The starting design was a 74-residue minibinder with an acidic N-terminus and arginine-rich helices, and it found no well-defined position on its target, the acyl-coenzyme A thioesterase THEM4 from Armatimonadota. All structures and binding outcomes here came from computed models of the interface, not from measurement.

Target sequence: MTDLLLDDGMCFGCGPDNPIGLRLSFAWNGDCYETRWTPQRTHQGWAGRVHGGMIGLVLDEILSRAALTRHGPHWVTAELTTRLVRPAQVGVPLVGQAWIESARPRLILCAGAVREQEGGALVATGQAKMMPVKR

Starting design: DEEDDEEDEEDEERFRRSFRRWFLRSFRRARREDGAAARKRLRNVLEDLRAVPPSALSAADRRLLRRLLRRALQ

Structure prediction before any mutation:
Amino acid sequence: MTDLLLDDGMCFGCGPDNPIGLRLSFAWNGDCYETRWTPQRTHQGWAGRVHGGMIGLVLDEILSRAALTRHGPHWVTAELTTRLVRPAQVGVPLVGQAWIESARPRLILCAGAVREQEGGALVATGQAKMMPVKR
Amino acid sequence: DEEDDEEDEEDEERFRRSFRRWFLRSFRRARREDGAAARKRLRNVLEDLRAVPPSALSAADRRLLRRLLRRALQ
């Protein structure tokens, strides 16, 4: 049973106190929630190639935070689907985008993508089903 | 059961519409620009359509978007 969601600053995605975290920051641009991230060697899988799990982590973070910022801090990811369509390279700046597709009392659908900042080449798509915790 | 399957189908269709809208926005944004950078972005959107799986974008929507992009690149 989950009664409370506590942010103690140690989130891997956005936590300011996590010494090995990404420390992502986010902003709404209209109905599109955005973050920018330049992967480092410490985020690679195969040499020079960003680990696909890191792309999934960034998507989970931006999709869940989009729901949280518009609908409150009591939504958790119940389902995350990522589709990796193009490899991401270490050192190549990326942009993550998320938007809310629908919001129902017990279910928020979020969709998003990760693209290269220059040229906009698609790296991955993502979708999440967010559900509320009990209060 | 059948209710769960119907909800899943509706949600999957919502996601497909969402990505269709997102591709259209990307296309319109790239068209507002002039020059080589705009053409590069339009070519990247066209390549994205080839890379996106059928579950994320219907065949009909992919054909429509591909036609729009090819006209814009001419």

Each variant was built on and compared with the reference, meaning the best design up to that point.

## Variant 1: D11Y+F15Q

Introduced into the starting design, D11Y+F15Q produced a predicted loss in binding. The binder's first helix traded an acid for an aromatic ring at one position and a ring for an amide at another. Neither design docked reliably, so contacts could not explain the loss.

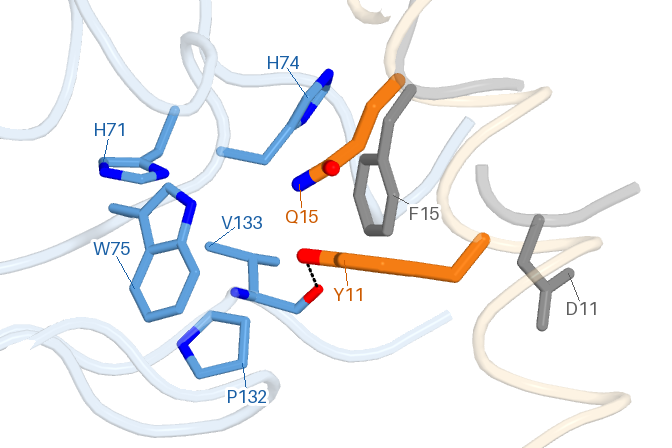
D11Y+F15Q near target His71, His74 and Trp75, with the old binder overlaid on the new pose (old side chains gray, new orange, target residues blue). Here and below, any dashes link polar atoms that lie close in one sampled model; the text counts only contacts that most of the models share.

## Variant 2: R21P+N44Y

Our model suggested that R21P+N44Y hindered recognition of the target. Proline may have disrupted the first helix, while tyrosine added bulk to the second, but the placement remained too uncertain to assign a cause.

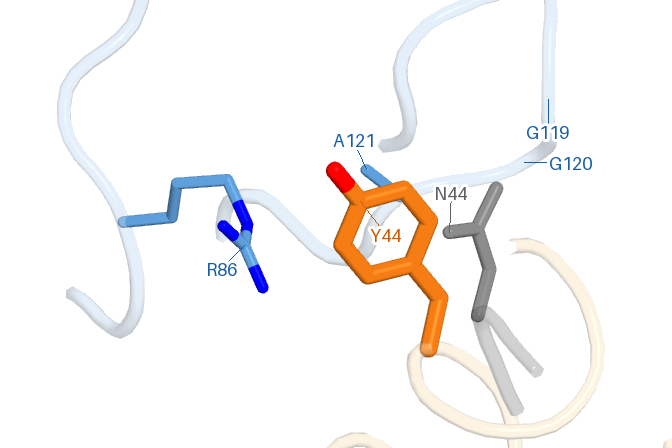
N44Y near target Arg86, Gly119, Gly120 and Ala121.

## Variant 3: W22Y

W22Y, applied to the starting design, yielded a far tighter predicted binder and became the reference. The binder now settled against the target's strands. Its Tyr22, in the first helix, hydrogen-bonded to target Gln97 and Arg115 and packed against both, as well as Trp99 and Ala113. A smaller ring tipped with a hydroxyl probably suited this partly polar patch better than the indole.

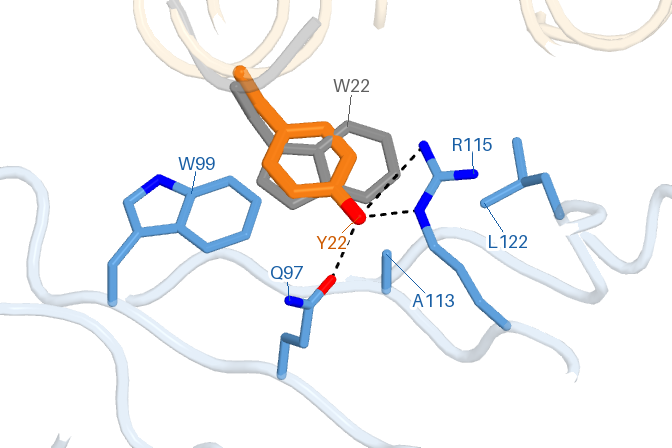
W22Y among target Gln97, Trp99, Ala113, Arg115 and Leu122.

## Variant 4: E12Q

Modelled with the target, the E12Q variant seemed no different as a binder and was not kept. This first-helix position exchanged a salt bridge to target Lys129 for a hydrogen bond to Gln127, and shed a like-charge approach to Glu79. Binder Asp11 picked up a bridge to target Lys129, so gains and losses plausibly cancelled.

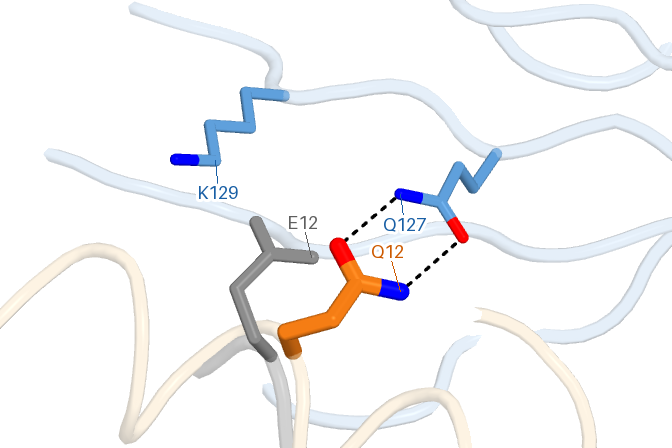
E12Q beside target Gln127 and Lys129.

## Variant 5: S18M+D48L

With S18M+D48L, the predicted interaction suffered badly, and the binder lost its defined position. Binder Ser18 had hydrogen-bonded to target Trp99 and Glu101. Asp48, in the second helix, had formed salt bridges with target Arg86 and Arg115 and a hydrogen bond to the Leu122 backbone. Hydrophobic replacements were poorly suited to either role.

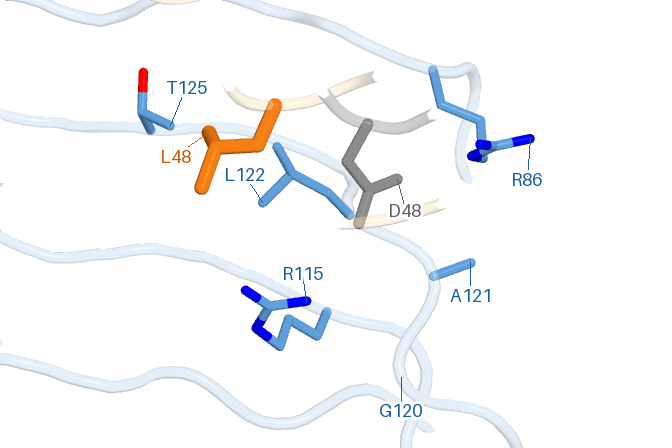
D48L near target Arg86, Arg115 and Leu122.

## Variant 6: R14A+Y22W

Introduced into the reference, R14A+Y22W produced a large loss in predicted binding, leaving no reliable placement. Arg14 in the first helix had rested against target Glu101 and Leu109. Its removal may have contributed, but undoing the beneficial W22Y mutation was the likelier cause.

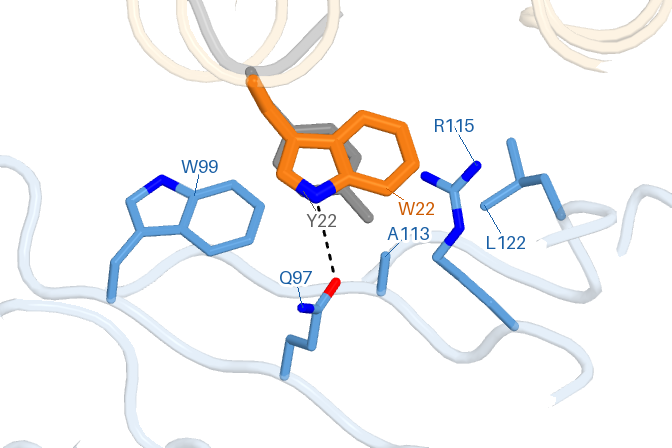
Y22W among target Gln97, Trp99, Ala113 and Arg115.

## Variant 7: D11I+S26V

Our model suggested that D11I+S26V enhanced recognition, and both first-helix mutations were carried forward. Binder position 11 gave up a salt bridge to target Arg104 but extended its packing from Leu109 to Lys129. Binder Val26 rested against target Arg115, which serine had only grazed. Either branched side chain may have helped by covering the hydrocarbon stem of a basic residue.

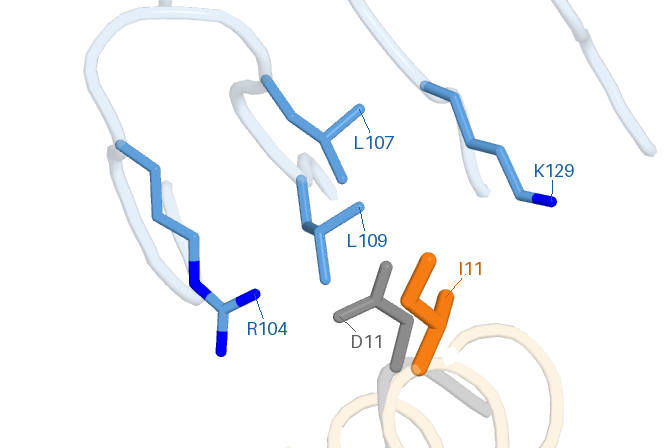
D11I near target Arg104, Leu107, Leu109 and Lys129.

## Variant 8: E6L+V45T

E6L+V45T yielded a tighter predicted binder, which became the reference. Neither position, in the N-terminal loop and second helix respectively, touched the target consistently before or after. Elsewhere, binder Phe19 gained packing against target Gln127, while two polar links to target Glu101 and one to Arg115 disappeared. These shifts did not clearly explain the gain.

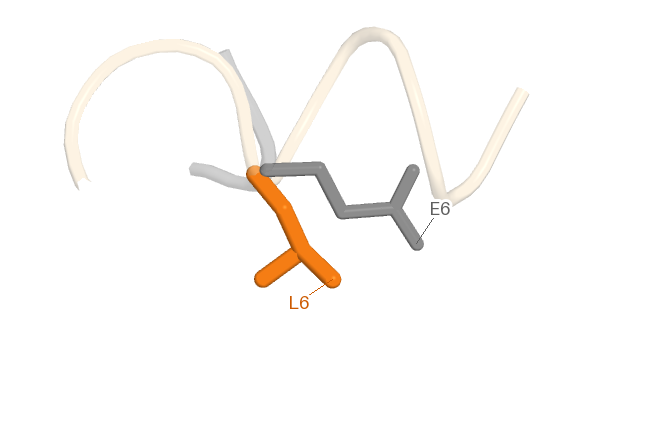
E6L, with no target residue near enough to draw.

## Variant 9: F19W+N44Y

In the modelled complex, F19W+N44Y appeared to bind far more weakly. Phe19, in the first helix, had lain across target Trp99, Ala111, Thr125 and Gln127. Tryptophan reached target Gly112 and hydrogen-bonded to Gln127, but binder Tyr22 and Val26 each lost packing, perhaps because the larger ring displaced the helix. Binder Tyr44 also lacked asparagine's hydrogen bond to the target's Gly119 backbone.

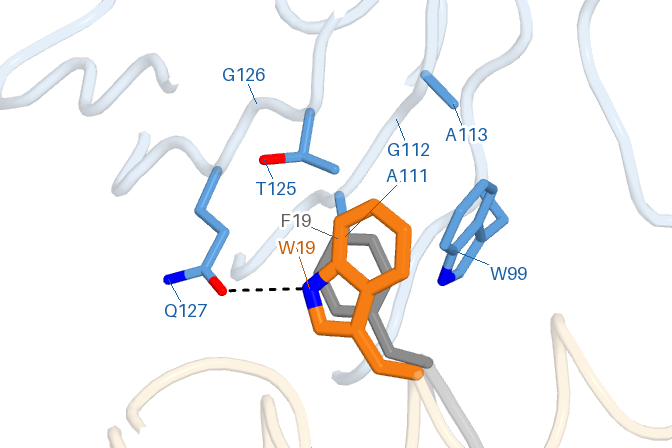
F19W among target Trp99, Ala111, Gly112, Thr125 and Gln127.

## Variant 10: F19Y+P53W

With F19Y+P53W, the computed interaction suffered greatly, even though binder Tyr19 added hydrogen bonds to target Gln127 and the backbones of Gly112 and Gly126. In the loop after the second helix, Pro53 had touched target Arg83; tryptophan met Thr125 instead, and binder Ala51 left target Val85. The cost of burying a hydroxyl or rearranging the loop may have outweighed the new bonds.

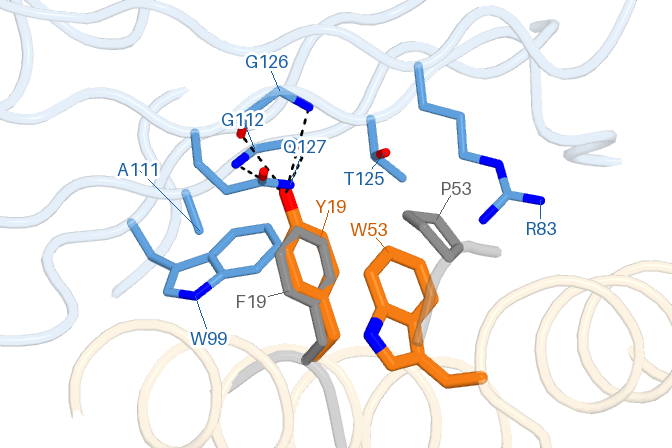
F19Y+P53W with target Arg83, Trp99, Gly112, Thr125, Gly126 and Gln127.

## Variant 11: F15Y+D48H

Introducing F15Y+D48H produced a large predicted loss in binding, and the docking became uncertain. Binder Phe15 had covered target Leu109, Ala111 and Gln127, where an added hydroxyl may have fitted poorly. Histidine also lacked the negative charge that had paired binder Asp48 with target Arg86.

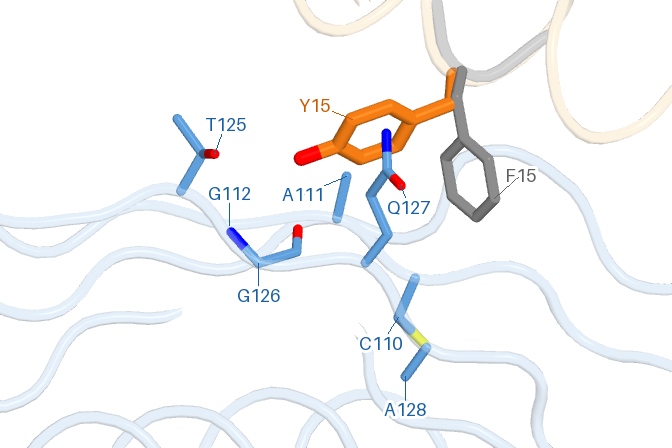
F15Y near target Ala111, Gly112 and Gln127, with the variant overlaid on the earlier pose.

## Variant 12: I11D+Y22W

Our model suggested that I11D+Y22W, a double reversion, severely hindered recognition. Binder Asp11 regained its bridge to target Arg104 but lost the packing against Lys129. Binder Trp22 still hydrogen-bonded to target Gln97, yet no longer packed against it or hydrogen-bonded to Arg115. This was consistent with tyrosine fitting better, although the two effects were not separated.

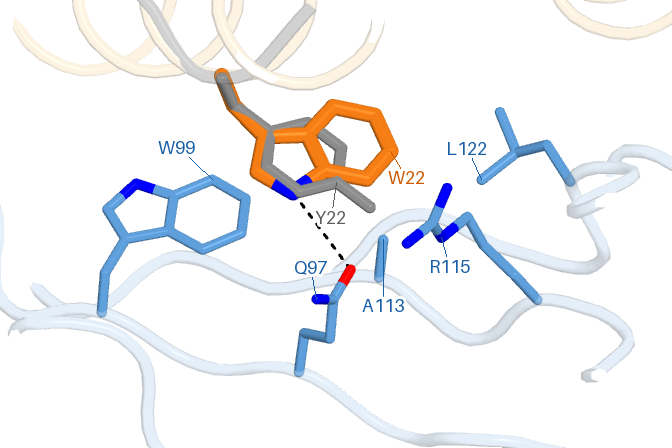
Y22W beside target Gln97, Trp99, Ala113 and Arg115.

## Variant 13: E7S+E47R

Applied to the reference, E7S+E47R yielded a tighter predicted binder and was carried forward. Binder loop position 7 made no lasting contact in either form. In the second helix, Glu47 had made none either, while arginine came close to the like-charged target Arg86. The binder became more positive overall, but its contacts did not account for the improvement.

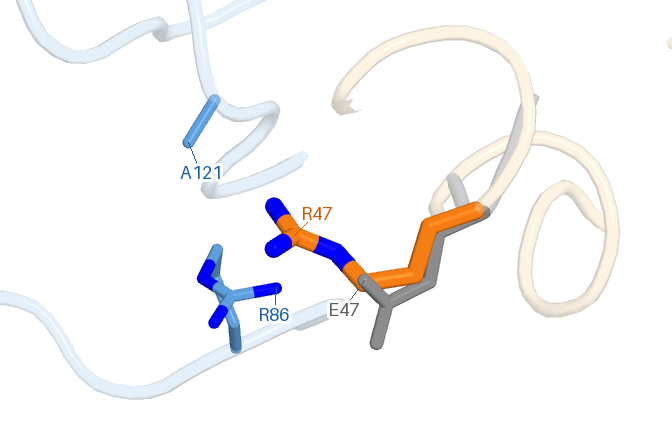
E47R near target Arg86 and Ala121.

## Variant 14: R17A+S18N

The R17A+S18N variant, modelled in complex, seemed a much weaker binder and had no settled position. Binder Arg17 had made no persistent contact, whereas Ser18 had hydrogen-bonded to target Trp99 and nestled against it and Glu101. Asparagine, like methionine earlier, may have been too large, though neither was tried alone.

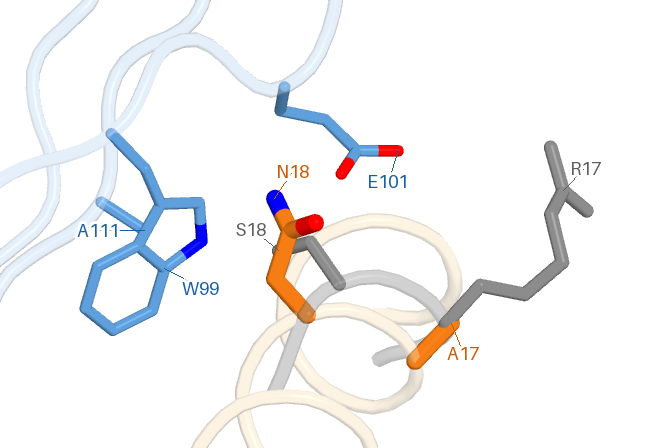
R17A+S18N near target Trp99, Glu101 and Ala111.

## Variant 15: I11F

With I11F, the predicted interaction suffered. The ring retained isoleucine's contacts with target Leu109 and Lys129 and added Leu107, while binder Asp4 gained a salt bridge to target Arg104. The contacts therefore did not explain the loss; a compact aliphatic side chain may simply have fitted better.

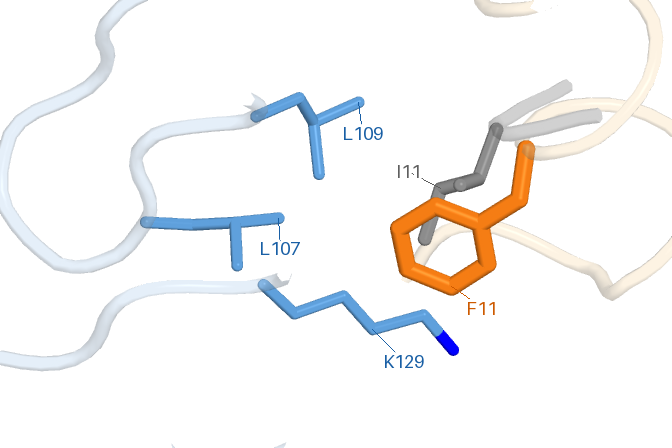
I11F beside target Leu107, Leu109 and Lys129.

## Variant 16: Y22G+D48E

Introduced into the reference, Y22G+D48E produced a steep loss in predicted binding and left the placement unresolved. Glycine removed the ring and hydroxyl that had engaged target Gln97, Trp99, Ala113 and Arg115, and probably destabilized the first helix. Binder Glu48 preserved the charge with a longer reach, but its own effect could not be judged.

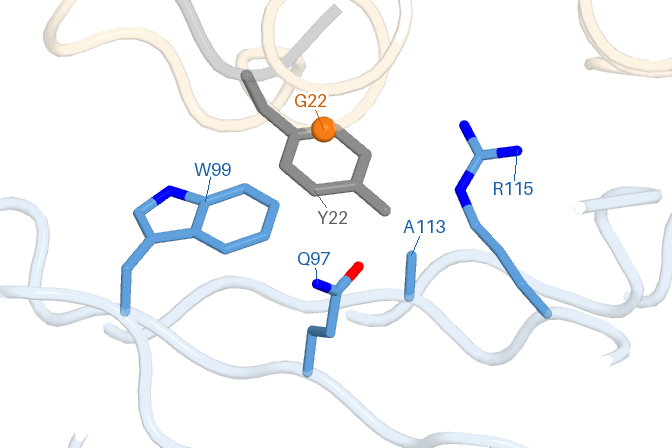
Y22G near target Gln97, Trp99, Ala113 and Arg115, with the variant overlaid on the earlier pose.

## Variant 17: R25V+P53F

Our model suggested that R25V+P53F greatly hindered recognition. Position 25 in the first helix had no stable contact either way, while binder Phe53 lost proline's contact with target Arg83 and found no replacement. As in the P53W variant, binder Ala51 left target Val85, suggesting that proline helped shape the loop. Binder Phe19 and Tyr22 also lost some packing.

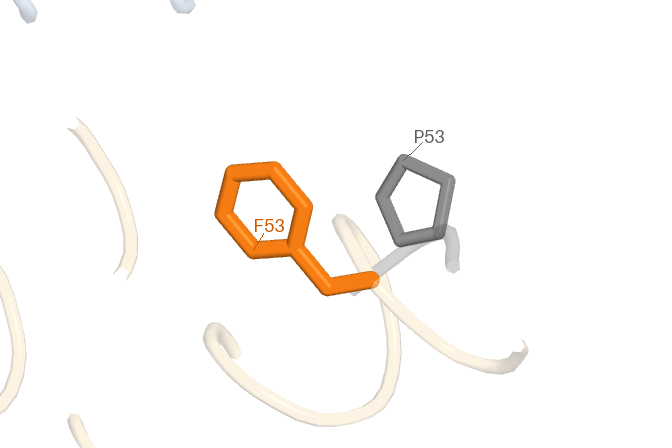
P53F, with the old binder overlaid on the new pose and no target residue near enough to draw.

## The final design

The best design was variant 13, which carried E6L+E7S+D11I+W22Y+S26V+V45T+E47R. It had a confidently modelled interface and was predicted to bind far better than the start.

Final sequence: DEEDDLSDEEIEERFRRSFRRYFLRVFRRARREDGAAARKRLRNTLRDLRAVPPSALSAADRRLLRRLLRRALQ

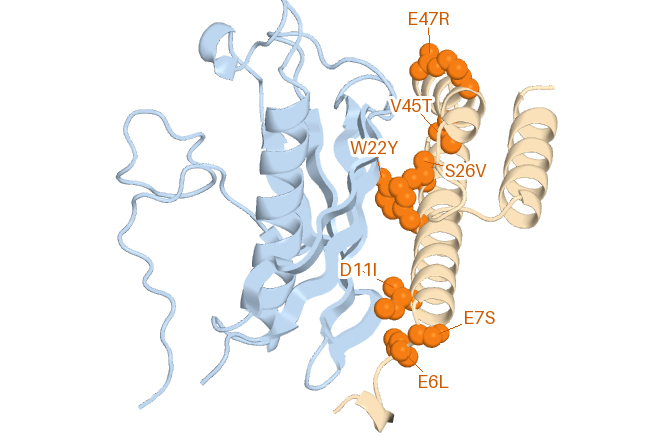
The whole final complex, with the target pale blue, the binder pale orange and side chains that differ from the start as orange spheres.

## What the target wants

The predictions favored a helix laid across the target's strands, anchored by tyrosine at binder position 22, where it packed against target Trp99 and hydrogen-bonded to Gln97 and Arg115. This was the only gain traced to a single mutation. Along the same helix, they favored compact hydrophobic residues at 11 and 26, phenylalanines at 15 and 19 over target Ala111, and a small hydrogen-bonding serine at 18.

In the binder's second helix, the favored designs kept Asp48 to meet target Arg86 and the Leu122 backbone, and Asn44 to meet the target's Gly119 backbone. Beyond it, binder Pro53 rested against target Arg83. Most of these preferences came from paired mutations and so remained inferences.

The predictions argued against tryptophan or glycine at binder position 22, phenylalanine at 11, larger side chains at 15, 18 and 19, loss of the acid at 48, and aromatic residues at 53. Extra contacts alone were a poor guide, since several variants with bulkier side chains gained them and were still predicted to bind more weakly.